# Side-chain preferences of an antibody Fv against Upf2

The binder covers a mostly helical surface of Upf2, nonsense-mediated mRNA decay protein 2 of Schizosaccharomyces pombe. The patch combines a lysine-bearing loop with neighbouring helices that expose arginine, glutamate, serine and threonine among a few nonpolar side chains.

Target sequence: LKKNTAFMKRCKSSLTSENYDSFIKEIKTLSLKKFIPEITAAIVEGMMKCKATKDILSSVKIVWALNLRFSTAFTGPMLANLYCALYPNPGYSLCHESYFELKQNENEVSEKDRSSHLLKVRPLLRFLIEFWLNGVVGTPEDFVSYLPSTDSNDKKFRKPWFEEQNLKKPLVVLLFNDLMDTRFGFLLLPVLTSLVRTFSCELFTTEDFEDKETLELVNRLNPVVWRTYLRKSLNSYVDKLE

Starting Fv: VH: EVQLVQSGAEVKKPGASVKVSCKASGYTFTEYYIHWVRQAPGQGLEWIGYIYPYSGDTDYNEKFKGRATLTADTSTSTAYLELSSLRSEDTAVYYCARSFQFNEYYFDYWGQGTLVTVSS VL: DIVMTQSPDSLAVSLGERATINCKSSYSVLYSSNRKNYLAWYQQKPGQPPKLLIYDASTRESGVPDRFSGSGSGTDFTLTISSLQAEDVAVYYCQQYYDYPTFGQGTKVEIK

Folding the sequences together gives this model.
């Protein structure tokens, strides 16, 4: 019990490459099943604190180890928590200055609060793409059943991603459509630019990956038709900047 | 033209503090990370830490935690390094440098450097 | 910390000849998710700050002459100056950004 509490505290504050081996050992030996809700919340909080690429990658491997042990019992709630951290309420979409309906019905959200949220989502977006590349998540179907309940007459707490026609679309396609939404300006340009620079090949297609194994993986996760779609969407976005 | 212009040379005694400034121009200050890197005379480069001016987020090389404080003033587009409890081995040229991406810390523009000399 | 080790410590090369600088990291800097090597090369002339030459191990920064090239993967990297010019006399540093930044000790390049 004391070891389980310490494990969860370290998930929350110490997702580092230095602690990787200790995490893997504990995941294999501790009785964690009853604490999965707390672990998923703690891990998402810890992800927001990762600052170096090595720590991000080691954290992805830690999540993968939990997935190997607990499967969807862990990854479902973890992805739901990650989604809720990205979209804490209807007024705080990634483009939230641009969400006209919410502005009309809420107290004004300060520029500082919007800016603070945008900065917190940078690591979470990076982790979401990492989970996609590593097979932890593919589509909204993978975690929709773990999202908080909403009134059947009130769908304001969910993106259209979870509607039947979108449940089987690659999550990264739906995410990048949201990032490239220009109806309300270009607030996400720095975030978008950063992700495009980091993952251009994986998201926007190149016909020839030098590594055959990587090409097969990327084609399975984000088929060429969707990579072509995203490239066209990015080109349209850039054209509107001009 | 991107520019990082640093404050002038400083001479300090052991135990004192120094505050070096780095004024940015030619780009949107809040979109880039500002890092501090030092170079002792005749030596290599040592990373001190970063600040992300938009949020004030910082992180530090363990060697400097507790002695280094990074701040930024977005109204003047200026970043600051304060190093306390100076020792003779802190004698170095201190550079500010910028990086663009979250967690991809390579430096496309550097300030001219500020010599800090610590002597008894 | 990822330790970066350069060889040689100094190098004398005739004008117009090839200069080769090696850099070895104590841990792979290949980021498996995007298949990029998180390694940069800098040139530093006396009295000047470092200048970025190469990032992602092999991508030349804008404005850097074609004679500078980077290669390698994982833990072993090379900066090559294909035809040394007088203005290339400098100290060269490798730097990884797979973790928090660390630099090699530097390689001084001189004209023979």
């Amino acid at each position: 019990l004391k070891k389980n509490t310490a494990f969860m505290k370290r998930c929350k504050s110490s997702l580092t490459s230095e602690n990787y081996d200790s995490f893997i050992k504990e995941i294999k030996t501790l009785s964690l099943k009853k604490f999965i809700p707390e672990i998923t919340a703690a891990i998402v909080e810890g992800m927001m604190k990762c600052k170096a690429t090595k720590d991000i990658l080691s954290s992805v491997k830690i999540v993968w180890a939990l997935n190997l042990r607990f499967s969807t019992a862990f990854t479902g709630p973890m992805l739901a928590n990650l989604y809720c951290a990205l979209y804490p309420n209807p007024g705080y979409s990634l483009c939230h200055e641009s969400y006209f309906e919410l502005k009309q019905n809420e107290n004004e959200v300060s520029e500082k609060d919007r800016s603070s949220h945008l900065l917190k989502v940078r690591p979470l977006l990076r982790f979401l793409i990492e989970f996609w590349l590593n097979g932890v998540v593919g589509t909204p179907e993978d975690f929709v059943s773990y999202l908080p309940s909403t009134d059947s007459n009130d769908k304001k707490f969910r993106k259209p991603w979870f509607e039947e026609q979108n449940l089987k679309k690659p999550l990264v396609v739906l995410l990048f459509n949201d990032l490239m939404d220009t109806r309300f300006g270009f607030l996400l340009l720095p975030v978008l630019t950063s992700l495009v620079r980091t993952f251009s090949c994986e998201l926007f297609t190149t016909e020839d990956f030098e590594d055959k194994e990587t090409l097969e993986l990327v084609n399975r996760l984000n088929p060429v038709v969707w990579r072509t779609y995203l490239r066209k969407s990015l080109n349209s976005y850039v054209d509107k900047l001009e | 033209e991107v520019q990082l212009v640093q404050s002038g040379a400083e001479v300090k005694k052991p135990g004192a503090s120094v505050k070096v400034s780095c004024k940015a121009s030619g780009y949107t200050f809040t979109e880039y990370y500002i890092h501090w890197v030092r170079q002792a005379p005749g030596q290599g480069l040592e990373w001190i830490g970063y600040i992300y001016p938009y949020s004030g987020d910082t992180d530090y090389n363990e060697k400097f935690k507790g002695r280094a404080t990074l701040t930024a003033d977005t109204s003047t587009s200026t970043a600051y390094l304060e190093l306390s409890s100076l020792r003779s081995e802190d004698t170095a040229v201190y550079y500010c440098a910028r990086s663009f991406q979250f967690n991809e810390y390579y430096f496309d523009y550097w300030g001219q450097g500020t010599l800090v000399t610590v002597s008894s | 910390d990822i330790v970066m080790t350069q060889s040689p410590d100094s190098l004398a090369v005739s004008l117009g000849e090839r200069a080769t600088i090696n850099c070895k990291s104590s841990y792979s800097v290949l980021y498996s998710s995007n298949r990029k090597n998180y390694l940069a090369w800098y040139q530093q002339k006396p009295g000047q700050p470092p200048k970025l030459l190469i990032y992602d191990a092999s991508t030349r920064e804008s404005g850097v002459p074609d004679r500078f090239s980077g290669s390698g993967s994982g833990t072993d990297f090379t900066l090559t100056i294909s035809s040394l010019q007088a203005e290339d006399v400098a100290v060269y540093y490798c730097q990884q950004y797979y973790d928090y930044p660390t630099f090699g000790q530097g390689t001084k390049v001189e004209i023979k």

Binder residues carry H: for the heavy chain or L: for the light chain, and target residues have no prefix. Numbering is sequential along each chain. All structures and binding outcomes here are computed, not measured. Each round modifies the working design, the best variant so far, and is judged against it.

## CDR-L1 and CDR-H3 at the helical face

Round 1 makes the substitution L:Y31W. The original tyrosine rests against Thr53, Leu57, Arg126 and Glu130, and hydrogen bonds to Arg126 and Glu130. Bearing this substitution, the binder is predicted to bind far less strongly, and no reliable pose emerges. Tryptophan is larger and lacks the hydroxyl, so it probably cannot reproduce this mix of packing and polar bonding. The tyrosine stays.

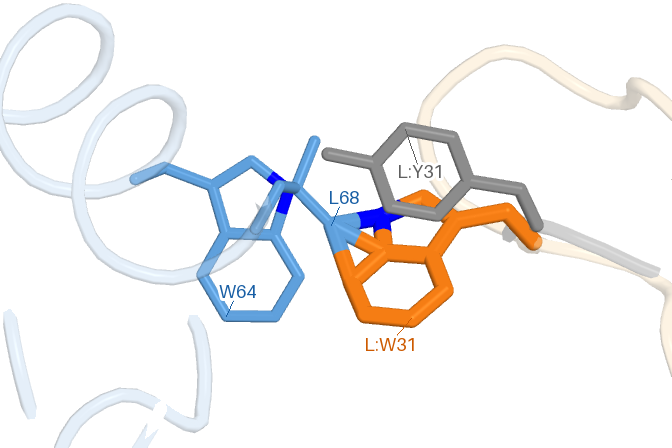
L:Y31W, with the old binder laid onto the new pose, showing the old side chain in gray, the new one in orange, and target Trp64 and Leu68 in blue. These views use one predicted model apiece and draw its polar contacts as dashes; the text counts only contacts that most of the models share.

Round 2 tests H:Q101W, replacing a glutamine that hydrogen bonds to Ser194 and Thr198 and lies against Ser194 and Arg197. Our model estimates that the substitution greatly diminishes binding, and it is dropped. The complex cannot be placed with confidence, but the fused indole may be too broad for this stretch of helix.

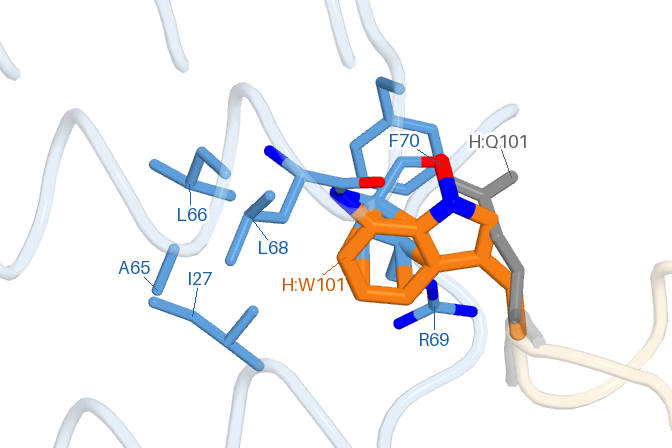
H:Q101W, with the old binder laid onto the new pose, near target Ile27, Leu66, Arg69 and Phe70.

Round 3 replaces the same glutamine, beside Ser194, Arg197 and Thr198, through H:Q101L. Compared with the working design, it is predicted to reduce affinity sharply, again without a dependable pose. Leucine is close to glutamine in size, which suggests that its branched, wholly nonpolar end suits these polar neighbours poorly. The working design is unchanged.

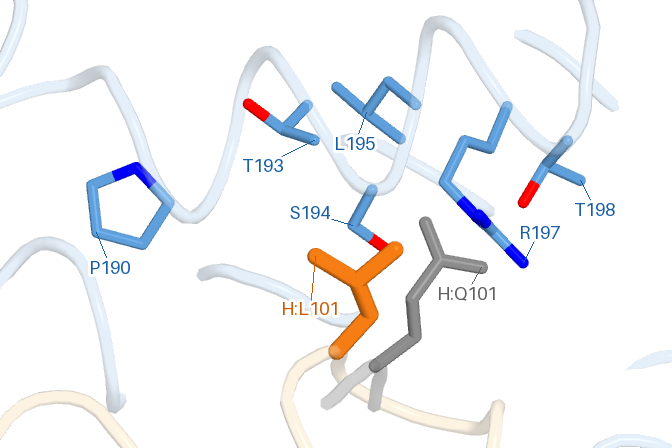
H:Q101L beside target Pro190, Thr193, Ser194, Arg197 and Thr198.

Round 4 tries H:Q101H at that same contact. Versus the working design, it is expected to bind slightly better, and it is carried forward. H:His101 keeps the hydrogen bond to Ser194, loses the one to Thr198, and lies against Thr193, Ser194 and Arg197. Nearby, H:Glu104 gains packing and a salt bridge with Arg197, H:Phe100 leaves that arginine, and L:Tyr31 reaches Thr198. A flat, polar ring appears to fit here, although the small benefit could also come from these neighbours.

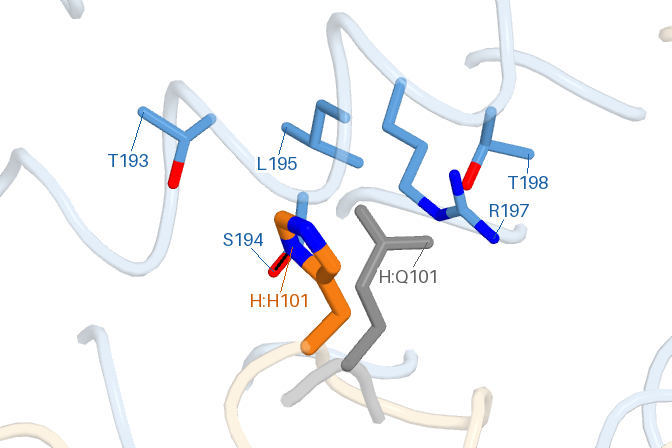
H:Q101H beside target Thr193, Ser194, Arg197 and Thr198.

## Around Lys51 to Lys54

Round 5 combines H:D59W and L:D99E. H:Asp59 only grazes Lys51, while L:Asp99 touches Lys54 and sits near the like charges of Glu18 and Asp55. Bearing both substitutions, the binder has about the same predicted affinity, so neither is kept. The tryptophan covers Lys51 and Ala52, and the longer glutamate forms a salt bridge with Lys54. Among other shifts, H:Phe102 loses its contact with Lys51 and H:His101 its contact with Thr193. Gains and losses may cancel.

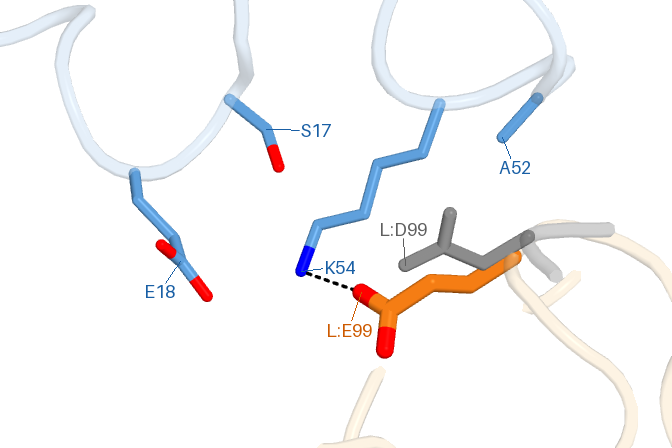
L:D99E with target Ser17, Glu18, Ala52 and Lys54.

Round 6 introduces H:D57N at an aspartate that forms a salt bridge with Lys51. Our model estimates that binding falls steeply, and it finds no trustworthy pose. Asparagine has nearly the same shape but no charge, so the lost ion pair is the likely cause. H:Asp57 is retained.

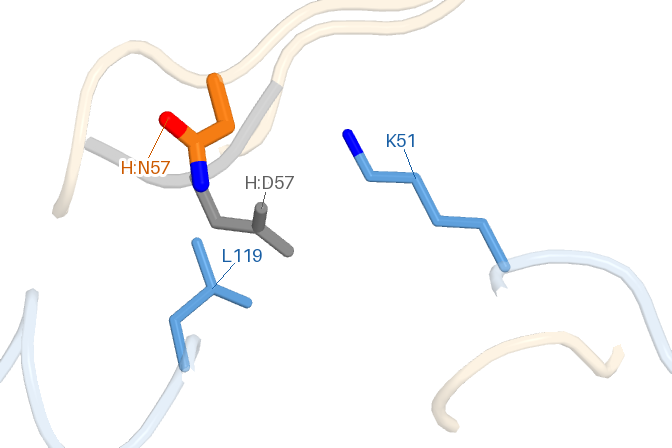
H:D57N with target Lys51 and Leu119.

Round 7 pairs L:Y27Q with L:Y100Q. L:Tyr27 leans on Lys54, and L:Tyr100 on Lys51 and Ala52. The pair, compared with the working design, is predicted to reduce affinity greatly and is set aside. The pose is uncertain. Removing aromatic packing from this segment is a plausible cause, but this round cannot separate the substitutions.

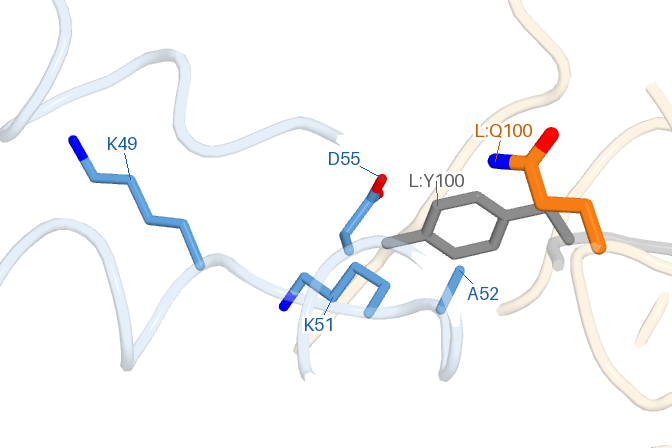
L:Y100Q with target Lys49, Lys51, Ala52 and Asp55.

Round 8 makes L:Y100N alone, changing the tyrosine that meets Lys51 and Ala52. Versus the working design, the variant is modelled to bind far worse, with no settled pose. A short amide probably cannot replace the broad ring against the alanine and the lysine's hydrocarbon stem. L:Tyr100 stays, and its loss may have been enough to explain round 7.

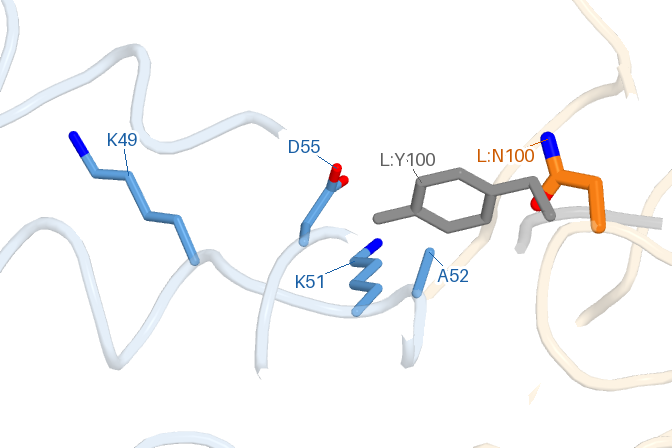
L:Y100N with target Lys49, Lys51, Ala52 and Asp55.

Round 9 tests L:Y38W at a tyrosine in contact with Thr53. Bearing this substitution, the binder is expected to bind far less strongly, so the tyrosine remains. No credible complex is obtained, and the original contact alone does not explain so large an effect. The wider ring might disturb the adjacent binder loops.

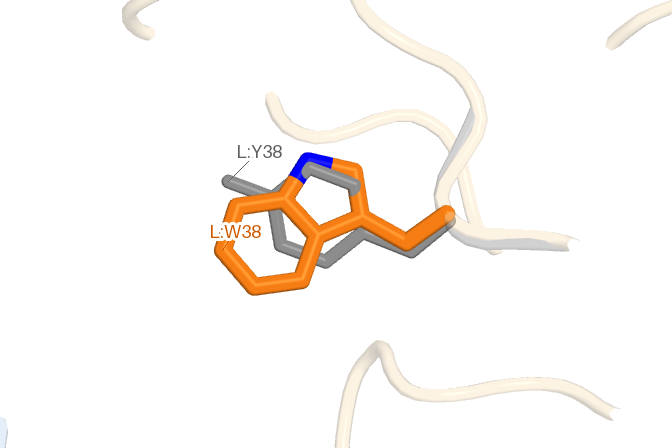
L:Y38W, with the old binder laid onto the new pose and no target residue close enough to be drawn.

## CDR-H3 and the surrounding rim

Round 10 combines H:F100Y and L:Y27E. H:Phe100 sits against Pro190 and Thr193, and L:Tyr27 against Lys54. Our model estimates that the pair boosts binding, and both enter the working design. H:Tyr100 rests on Pro190, while L:Glu27 exchanges packing for a salt bridge with Lys54. Charge pairing is an appealing explanation, but neither substitution is tested alone, so the gain belongs to the pair.

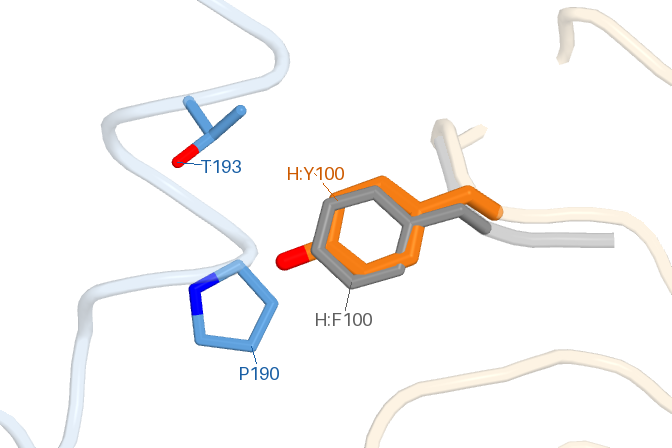
H:F100Y with target Pro190 and Thr193.

Round 11 makes H:N103S. The asparagine touches and hydrogen bonds to Arg126, and its backbone bonds to Thr53. The substitution, compared with the working design, is predicted to enhance affinity and is adopted. H:Ser103 preserves those hydrogen bonds, adds a side-chain bond to Thr53 and contacts Ala52, while H:Phe102 now packs against Arg126. The smaller side chain seems to position its hydroxyl well and may leave room for the neighbouring ring to meet the arginine.

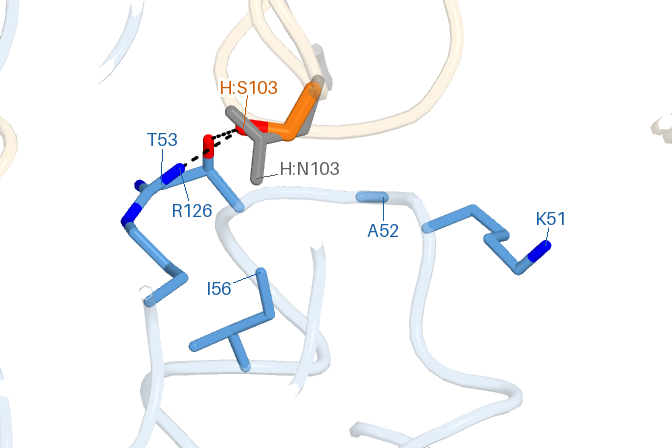
H:N103S among target Lys51, Ala52, Thr53, Ile56 and Arg126.

Round 12 introduces H:Y54L where the tyrosine lies against Arg114 and Leu118. Versus the working design, the variant is computed to bind about equally well and is not taken forward. Leucine touches the same residues, suggesting that nonpolar packing suffices here without a ring or hydroxyl.

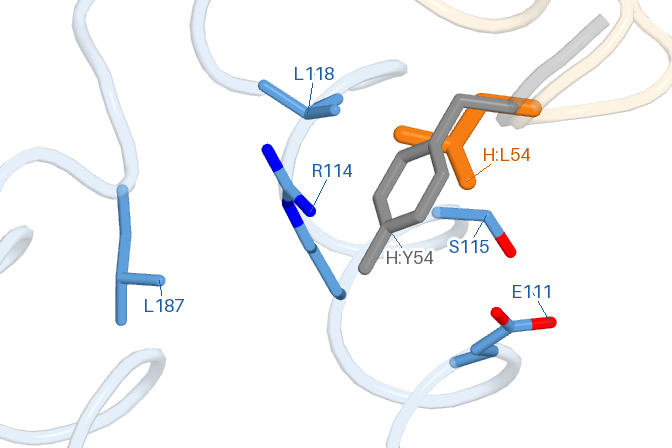
H:Y54L near target Glu111, Arg114, Ser115, Leu118 and Leu187.

Round 13 joins H:D59Y with H:H101Y. H:Asp59 scarcely reaches Lys51, whereas H:His101 contacts Thr193, Ser194 and Arg197 and hydrogen bonds to Ser194. Bearing these substitutions, the binder binds with essentially unchanged predicted strength, and the working design stands. H:Tyr59 remains marginal, and H:Tyr101 keeps the packing without the Ser194 bond. Elsewhere, H:Tyr33 replaces H:Tyr52 in bonding to Arg122, H:Tyr100 bonds to Thr193, and L:Tyr31 loses its bond to Arg126. Shape and polarity at H:101 may matter more than any particular hydrogen bond, though these shifts could mask a cost.

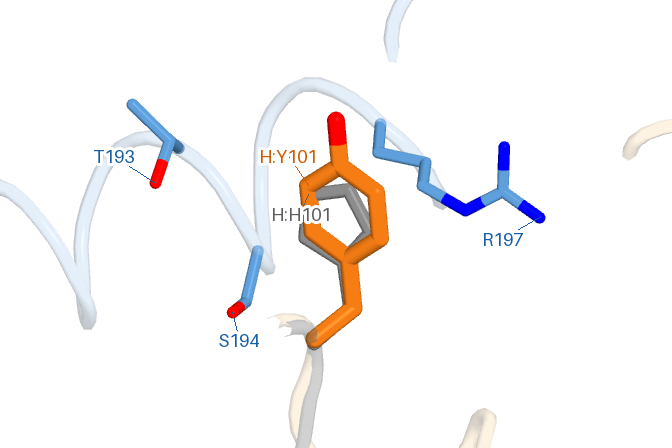
H:H101Y with target Thr193, Ser194 and Arg197.

Round 14 combines H:E104Q and L:Y100E. H:Glu104 lies along Arg197, forms a salt bridge with it and hydrogen bonds to Thr198, while L:Tyr100 covers Lys51 and Ala52. Our model estimates that the pair severely diminishes binding, and neither is kept. With no reliable pose, the cause is unresolved. The result agrees with the other replacements of L:Tyr100, so it does not establish how much the charge of H:Glu104 contributes.

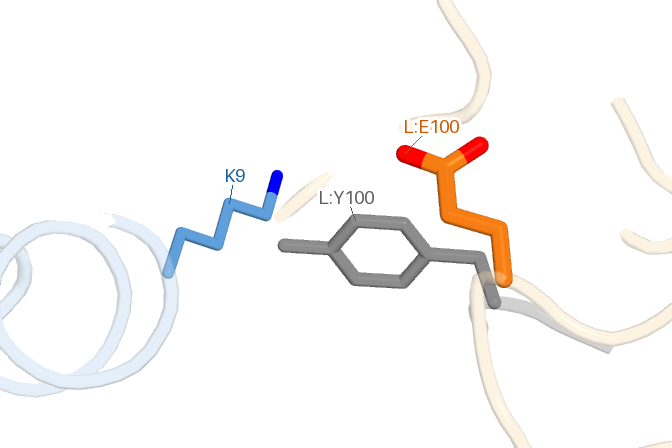
L:Y100E, with the old binder laid onto the new pose, near target Lys9.

## The whole interface

The best design of the series is that of round 11, carrying H:F100Y, H:Q101H, H:N103S and L:Y27E. It is predicted to bind far better than the starting Fv, and its interface is modelled with confidence.

Final Fv: VH: EVQLVQSGAEVKKPGASVKVSCKASGYTFTEYYIHWVRQAPGQGLEWIGYIYPYSGDTDYNEKFKGRATLTADTSTSTAYLELSSLRSEDTAVYYCARSYHFSEYYFDYWGQGTLVTVSS VL: DIVMTQSPDSLAVSLGERATINCKSSESVLYSSNRKNYLAWYQQKPGQPPKLLIYDASTRESGVPDRFSGSGSGTDFTLTISSLQAEDVAVYYCQQYYDYPTFGQGTKVEIK

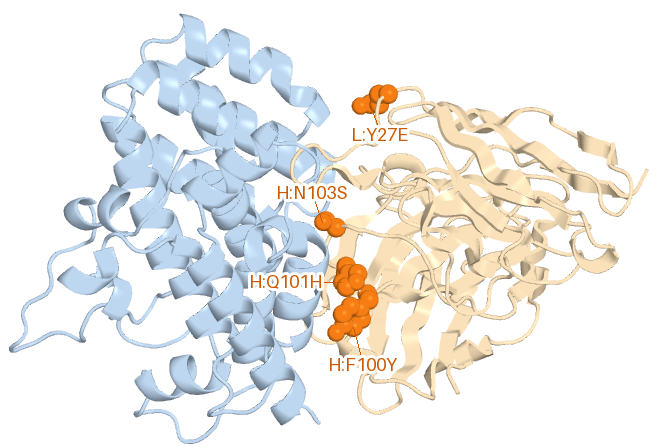
The whole final complex, with the target in pale blue, the binder in pale orange, and side chains that differ from the start as orange spheres.

Along Lys51 to Lys54, the predictions favor acidic partners for the lysines together with tyrosine packing. The clearest support is for H:Asp57 opposite Lys51, L:Tyr100 over Lys51 and Ala52, and L:Tyr38 at Thr53. L:Glu27 opposite Lys54 is favored in combination with H:Tyr100 on Pro190.

Across the helices, they favor L:Tyr31 at Arg126 and Glu130, a small hydroxyl side chain at H:103 between Thr53 and Arg126, and a side chain with some polarity at H:101, where histidine slightly leads glutamine and tyrosine appears tolerated. H:Phe102 and H:Glu104 are well engaged in the model, although neither is varied alone. H:54 accepts leucine, and H:59 appears to accept aromatics, without predicted gain.

The predictions argue against tryptophan at L:31, L:38 or H:101, leucine at H:101, neutralizing H:Asp57, and trading the ring of L:Tyr100 for an amide or acid.